# Substitutions in a minibinder against prefoldin subunit 2

The starting design was a 63-residue minibinder, with two helices set against prefoldin subunit 2 from Blepharisma stoltei. All structures and binding effects described here come from computation, not measurement.

Target: MTEQAQQRYYQLRQEYGGVLGKITEFESEKREHLIVLENLRKVEPTRRCWRLVGDALVEKQVSEIIPALEQQCGNMDQVMEALFKKLKETEGELRQLEQLLGVKTDIKQTEPQPTQQKSSGVLVSS

Starting binder: SKAILRAIKKIVRKLRRRGDLIGIYLGAQFSDPNDPEGQKKGEKILKFARIFIKISKKILNMQ

In silico complex, binder last:
Amino acid sequence: MTEQAQQRYYQLRQEYGGVLGKITEFESEKREHLIVLENLRKVEPTRRCWRLVGDALVEKQVSEIIPALEQQCGNMDQVMEALFKKLKETEGELRQLEQLLGVKTDIKQTEPQPTQQKSSGVLVSS
Amino acid sequence: SKAILRAIKKIVRKLRRRGDLIGIYLGAQFSDPNDPEGQKKGEKILKFARIFIKISKKILNMQ
């Protein structure tokens, strides 16, 4: 029981870090898109740029590219929203497991105990 | 090993996405019809981009 809870706790800690890393990557990618969008909005809409579509460079006008980049930003926002919800859920489960496991290690200690003691066959047994 | 190749492919896909954004930005800067020197720079960038696409395609298709 307690060993399984400790294993789940460490799994969730790894999941938490992974989800946070994904959010950080999407935030960085969105920021890059926003920088490019700001520059494209200063240029005439018929100006031509190149996009990589599959393995081909395709010439497109700025007026076509702006909405495509805006949609990509919206898609990233939707994915990040889902990841933030998962982060909150993971954090909540971690807090529950910390109470089950860590209430006793947080300050209370235990000597010996009890080493394990002891007590009462409770959560902390060790 | 397959784990190393998978990691390399992940990096290459990321570079292709970032290169698309960089190409858009540079294309807008170097395709000004009133700047023929910029257009010459744009043509050079396209040549390098085509080489990058060919190399990255071969990497992504490796087994």

The binder's first helix laid L21 and I24 against the target's helices, while its D20 reached a target strand. Its second helix rested on the target's strands and a loop. Each new design was made from the template, meaning the best design so far.

1. D20N and I24V changed an aspartate that paired with target R51 and an isoleucine that touched target V36, L40, R51, I65 and L69. Predicted affinity turned out lower. N20 kept a hydrogen bond to the target's L52 backbone but lost the salt bridge, and V24 reached only target L40, C49 and I65. Either change could have been responsible.

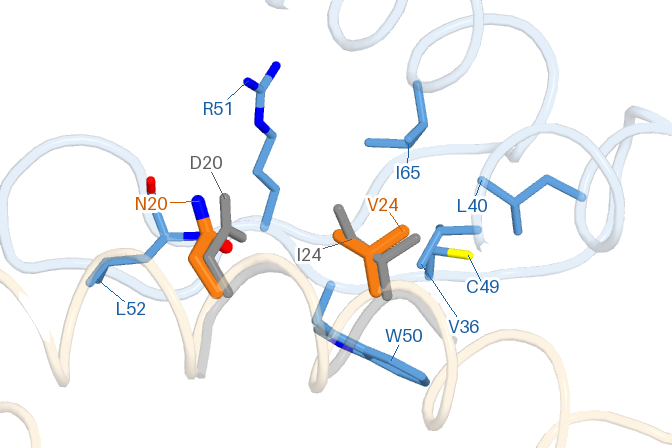
D20N and I24V near target L40, R51, L52 and I65, with old side chains gray, new ones orange and target residues blue. Here and below, any dashes link polar atoms that lie close in one sampled model; some don't hold up in repeat predictions, and the text doesn't count them.

2. L21N replaced a leucine lying against target E32, H33 and V36. In silico, it looked like a major downgrade. The binder could not be placed reliably, perhaps because a polar amide is a poor stand-in for leucine's hydrophobic packing.

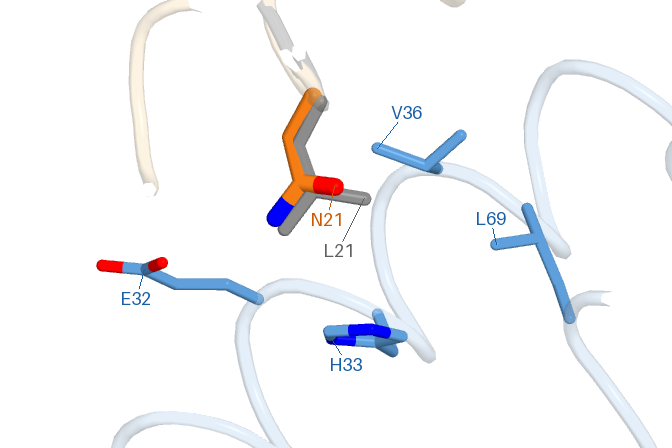
L21N beside target E32, H33, V36 and L69.

3. R50K exchanged a second-helix arginine that grazed target L57. Modelled binding stayed level, and the template was kept. Lysine made equally little contact, suggesting that either long, positive side chain would serve.

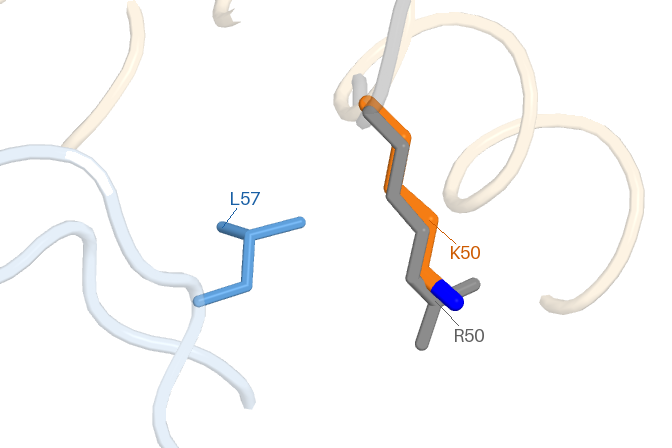
R50K next to target L57.

4. R16K and I53Y altered an arginine that engaged target L52, G54 and D55, and an isoleucine against target L52, D55 and L57. Introducing them sharply lowered predicted binding. No dependable pose emerged, so the two effects could not be separated.

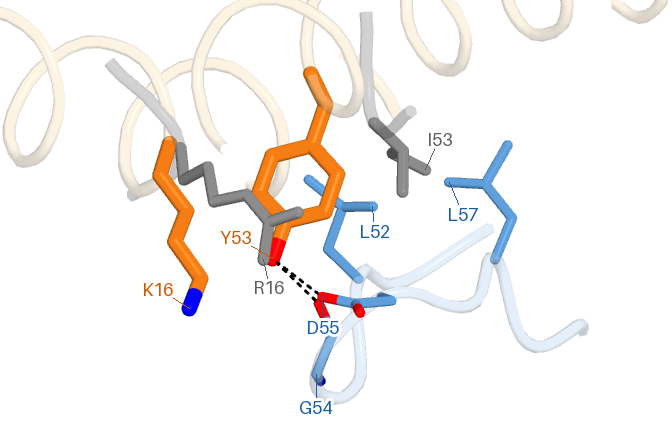
R16K and I53Y around target L52, G54, D55 and L57.

5. Y25W, at a tyrosine touching target N39, was combined with I53Y. Computed affinity came out lower. W25 still met target N39, while Y53 kept target L52 and L57 but lost D55. Both designs containing I53Y had suffered, hinting at a poor fit for the ring, though it was never tested alone.

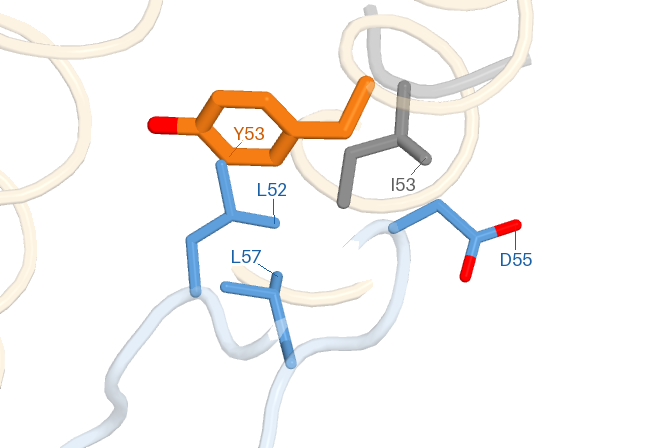
I53Y with target L52, D55 and L57.

6. D20S and D32T replaced aspartates that formed salt bridges with target R51 and R47, respectively. The prediction was a large downgrade, with no trustworthy placement of the binder. Leaving both arginines without their acidic partners was a plausible cause.

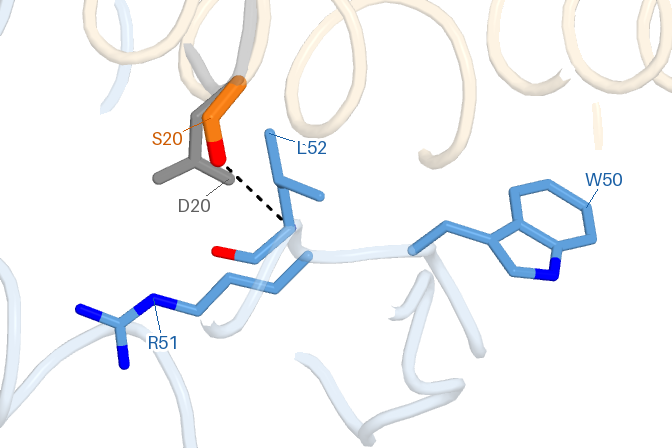
D20S near target W50, R51 and L52.

7. G23T added a side chain where the first helix only brushed target W50. Predicted binding rose, and this design became the template. T23 packed against the tryptophan, and binder S31 gained contacts with target R48 and W50. Threonine probably filled space that glycine had left empty beside the ring.

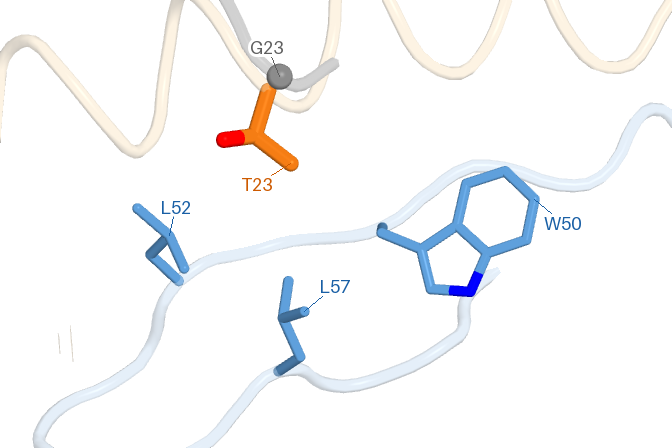
G23T alongside target W50, L52 and L57.

8. R50Y replaced an arginine that, in this template, rested on target L57. The substitution lowered modelled binding. Tyrosine kept that contact, but binder F52 lost touch with target L52. The ring may have disturbed nearby packing, or the positive charge may have mattered.

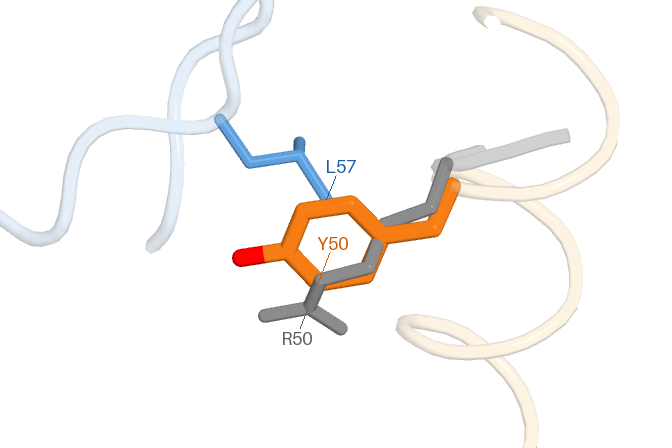
R50Y beside target L57.

9. A3K and R17K changed an alanine with no persistent target contact and an arginine that skimmed target E29. Predicted affinity turned out higher, and both were carried forward. K3 stayed clear of the target and K17 remained marginal, so the contacts did not explain the gain.

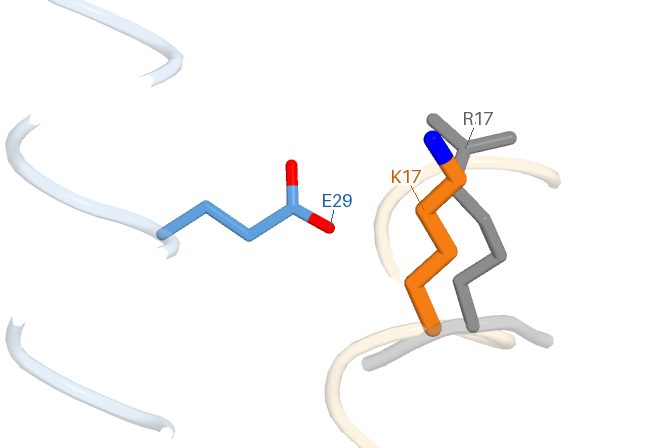
R17K near target E29.

10. K57S shortened a second-helix lysine that leaned on target D55. Computationally it looked like a wash, and K57 stayed. Serine formed a hydrogen bond to the same aspartate, apparently an even trade.

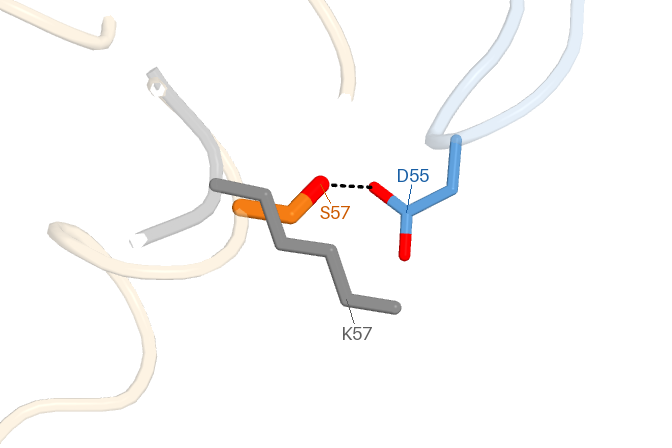
K57S next to target D55.

11. A28R replaced an alanine whose backbone hydrogen-bonded to target R47. Expected binding dropped steeply, and the pose became uncertain. Arginine may have been too bulky for this spot, or been repelled by the target's nearby positive charges.

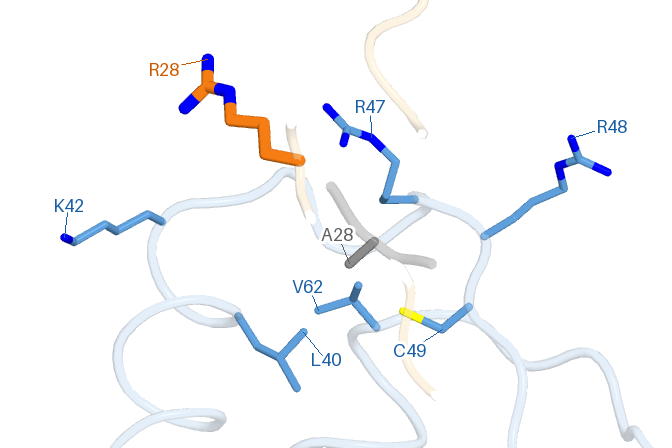
A28R laid onto the earlier design's pose, among target L40, K42, R47, R48, C49 and V62.

12. D20H changed only the aspartate paired with target R51. Introducing it greatly lowered predicted binding. Histidine still touched target L52 but lost both the salt bridge and the hydrogen bond to the target backbone, and binder R16 let go of target G54. A small acidic side chain seemed important here.

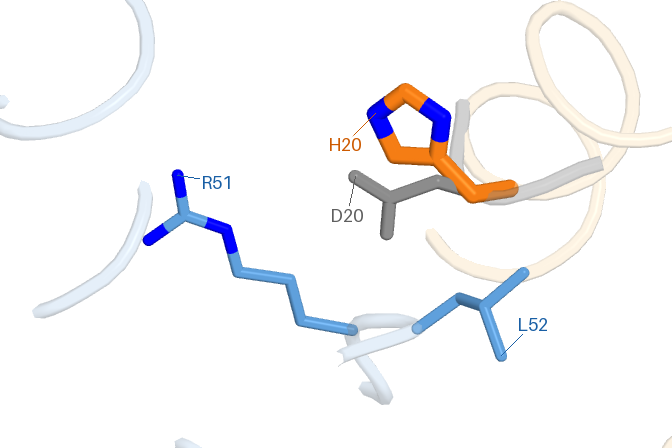
D20H with target R51 and L52.

13. K14Q and I24L replaced a lysine paired with target E25 and the isoleucine against target L40, R51 and I65. Computed affinity came out lower. Q14 made no lasting contact, whereas L24 also reached target V36, C49 and L69. Losing the charge might have hurt, but this design could not separate the substitutions.

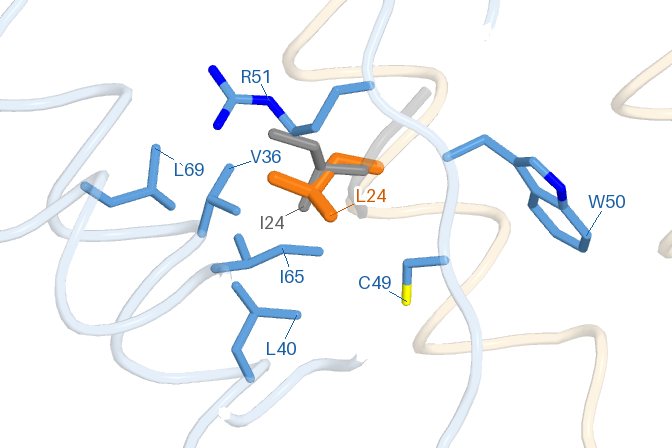
I24L among target V36, L40, C49, R51, I65 and L69.

14. K17R restored arginine where lysine lightly touched target E29. In silico, it made little difference, so K17 remained. Arginine formed a salt bridge with that glutamate to no evident benefit. This suggested that the gain in design 9 owed more to A3K, for reasons still unclear.

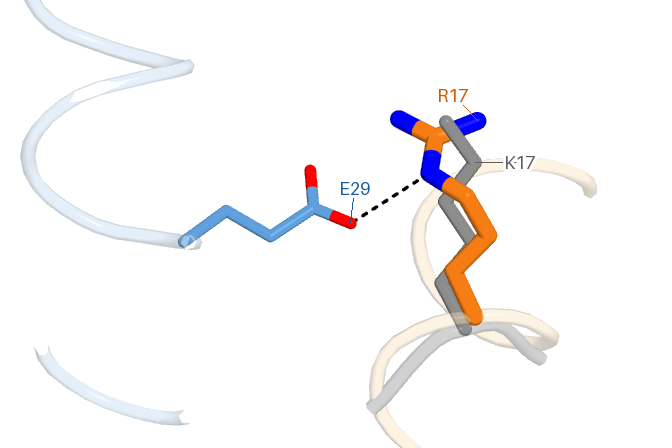
K17R beside target E29.

15. G42I replaced a second-helix glycine that had no stable contact with the target. Modelled binding rose, making this the new template. Isoleucine settled against target W50, probably burying more of its ring, much as T23 seemed to do from the first helix.

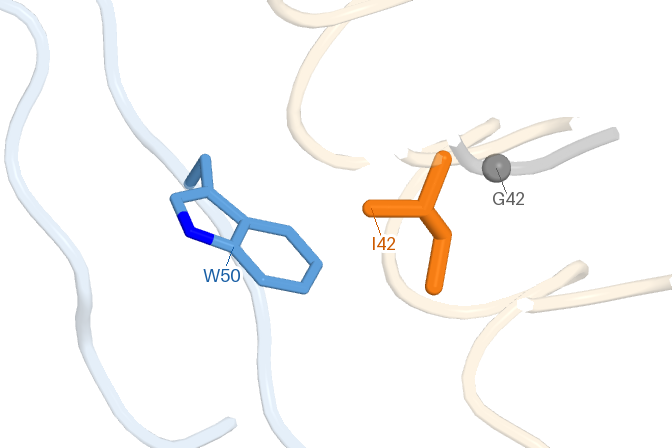
G42I next to target W50.

16. G19F and I24F changed a glycine that grazed target L52 and the isoleucine contacting target L40, R51, I65 and L69. Together they lowered predicted binding severely. F19 only brushed target L57, and F24 lost target L40 and a backbone hydrogen bond to target W50. Binder D20 also lost its salt bridge, and T23 its packing, suggesting that the added bulk distorted the interface.

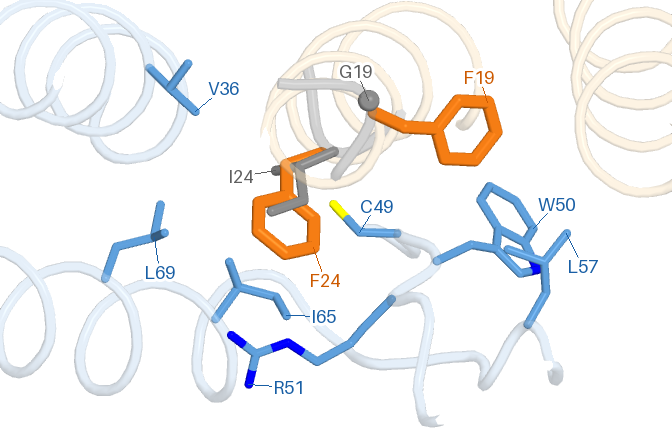
G19F and I24F around target W50, R51, L57, I65 and L69.

17. I24L, now alone, replaced that same isoleucine. Predicted affinity was essentially unchanged, and I24 stayed. Leucine added target V36 and C49 but lost the backbone hydrogen bond to target W50, perhaps cancelling the gain. This pointed toward K14Q as the liability in design 13, although the template had since changed.

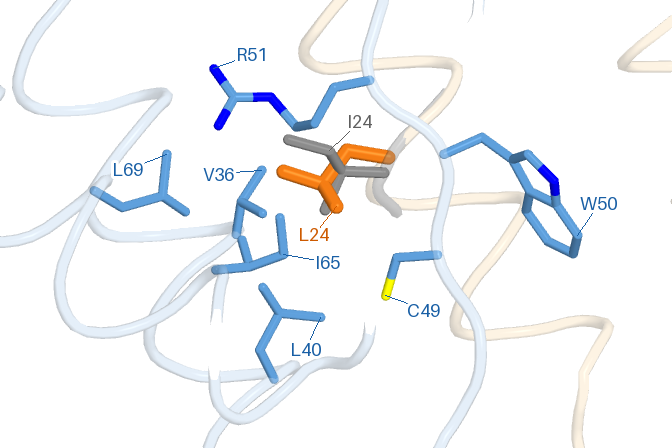
I24L with target V36, L40, C49, W50, I65 and L69.

18. R18I and F30L replaced an arginine paired with target E32 and a phenylalanine without steady target contact. The computed result looked like a wash, and neither was kept. I18 scarcely reached target E32, L30 stayed off the interface, and binder K14 lost its salt bridge to target E25. Neither bridge appeared essential.

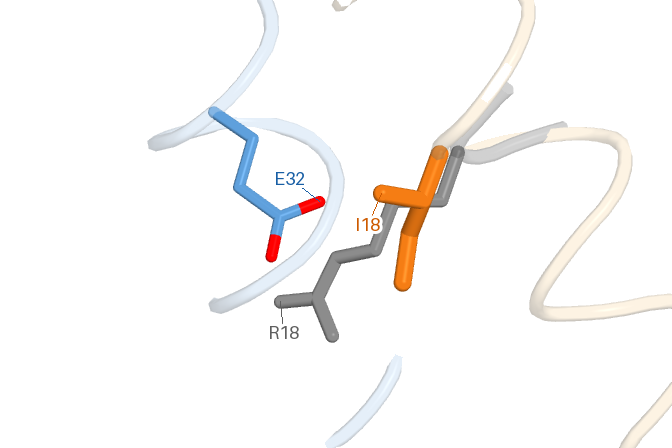
R18I near target E32.

The best overall was design 15, carrying A3K, R17K, G23T and G42I. It was predicted to bind far better than the starting design, with a confidently modelled interface.

Final binder: SKKILRAIKKIVRKLRKRGDLITIYLGAQFSDPNDPEGQKKIEKILKFARIFIKISKKILNMQ

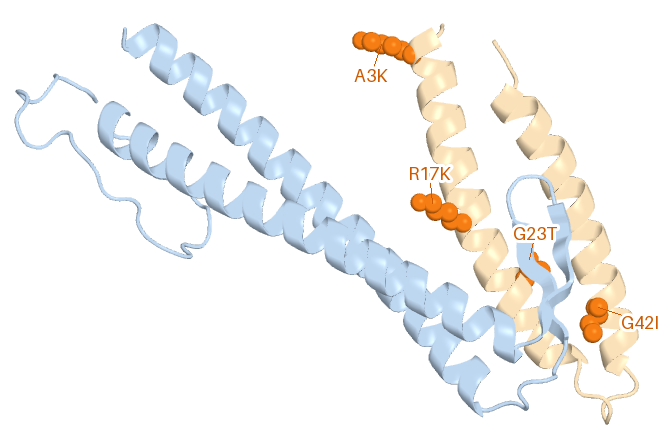
The final complex, with the target pale blue, the binder pale orange and side chains that differ from the start as orange spheres.

Against this target, the predictions favored a hydrophobic patch held beside a polar anchor. On the binder, that meant leucine at 21 and isoleucine or leucine at 24 against the target's helices, with aspartate at 20 engaging target R51 and the L52 backbone. The clearest gains came from replacing glycines near target W50, with threonine at 23 and isoleucine at 42.

The predictions also favored keeping binder position 28 small and position 50 positive. Binder K3, K14, R16, D32 and I53 looked worth retaining, though that evidence came from paired substitutions. Binder positions 17, 18 and 57 were more forgiving, so a salt bridge alone was a poor guide to a residue's value. The changes to avoid were removing the acid at 20, putting a polar asparagine at 21 or an arginine at 28, and adding an aromatic ring at 50 or, less certainly, at 19, 24 and 53.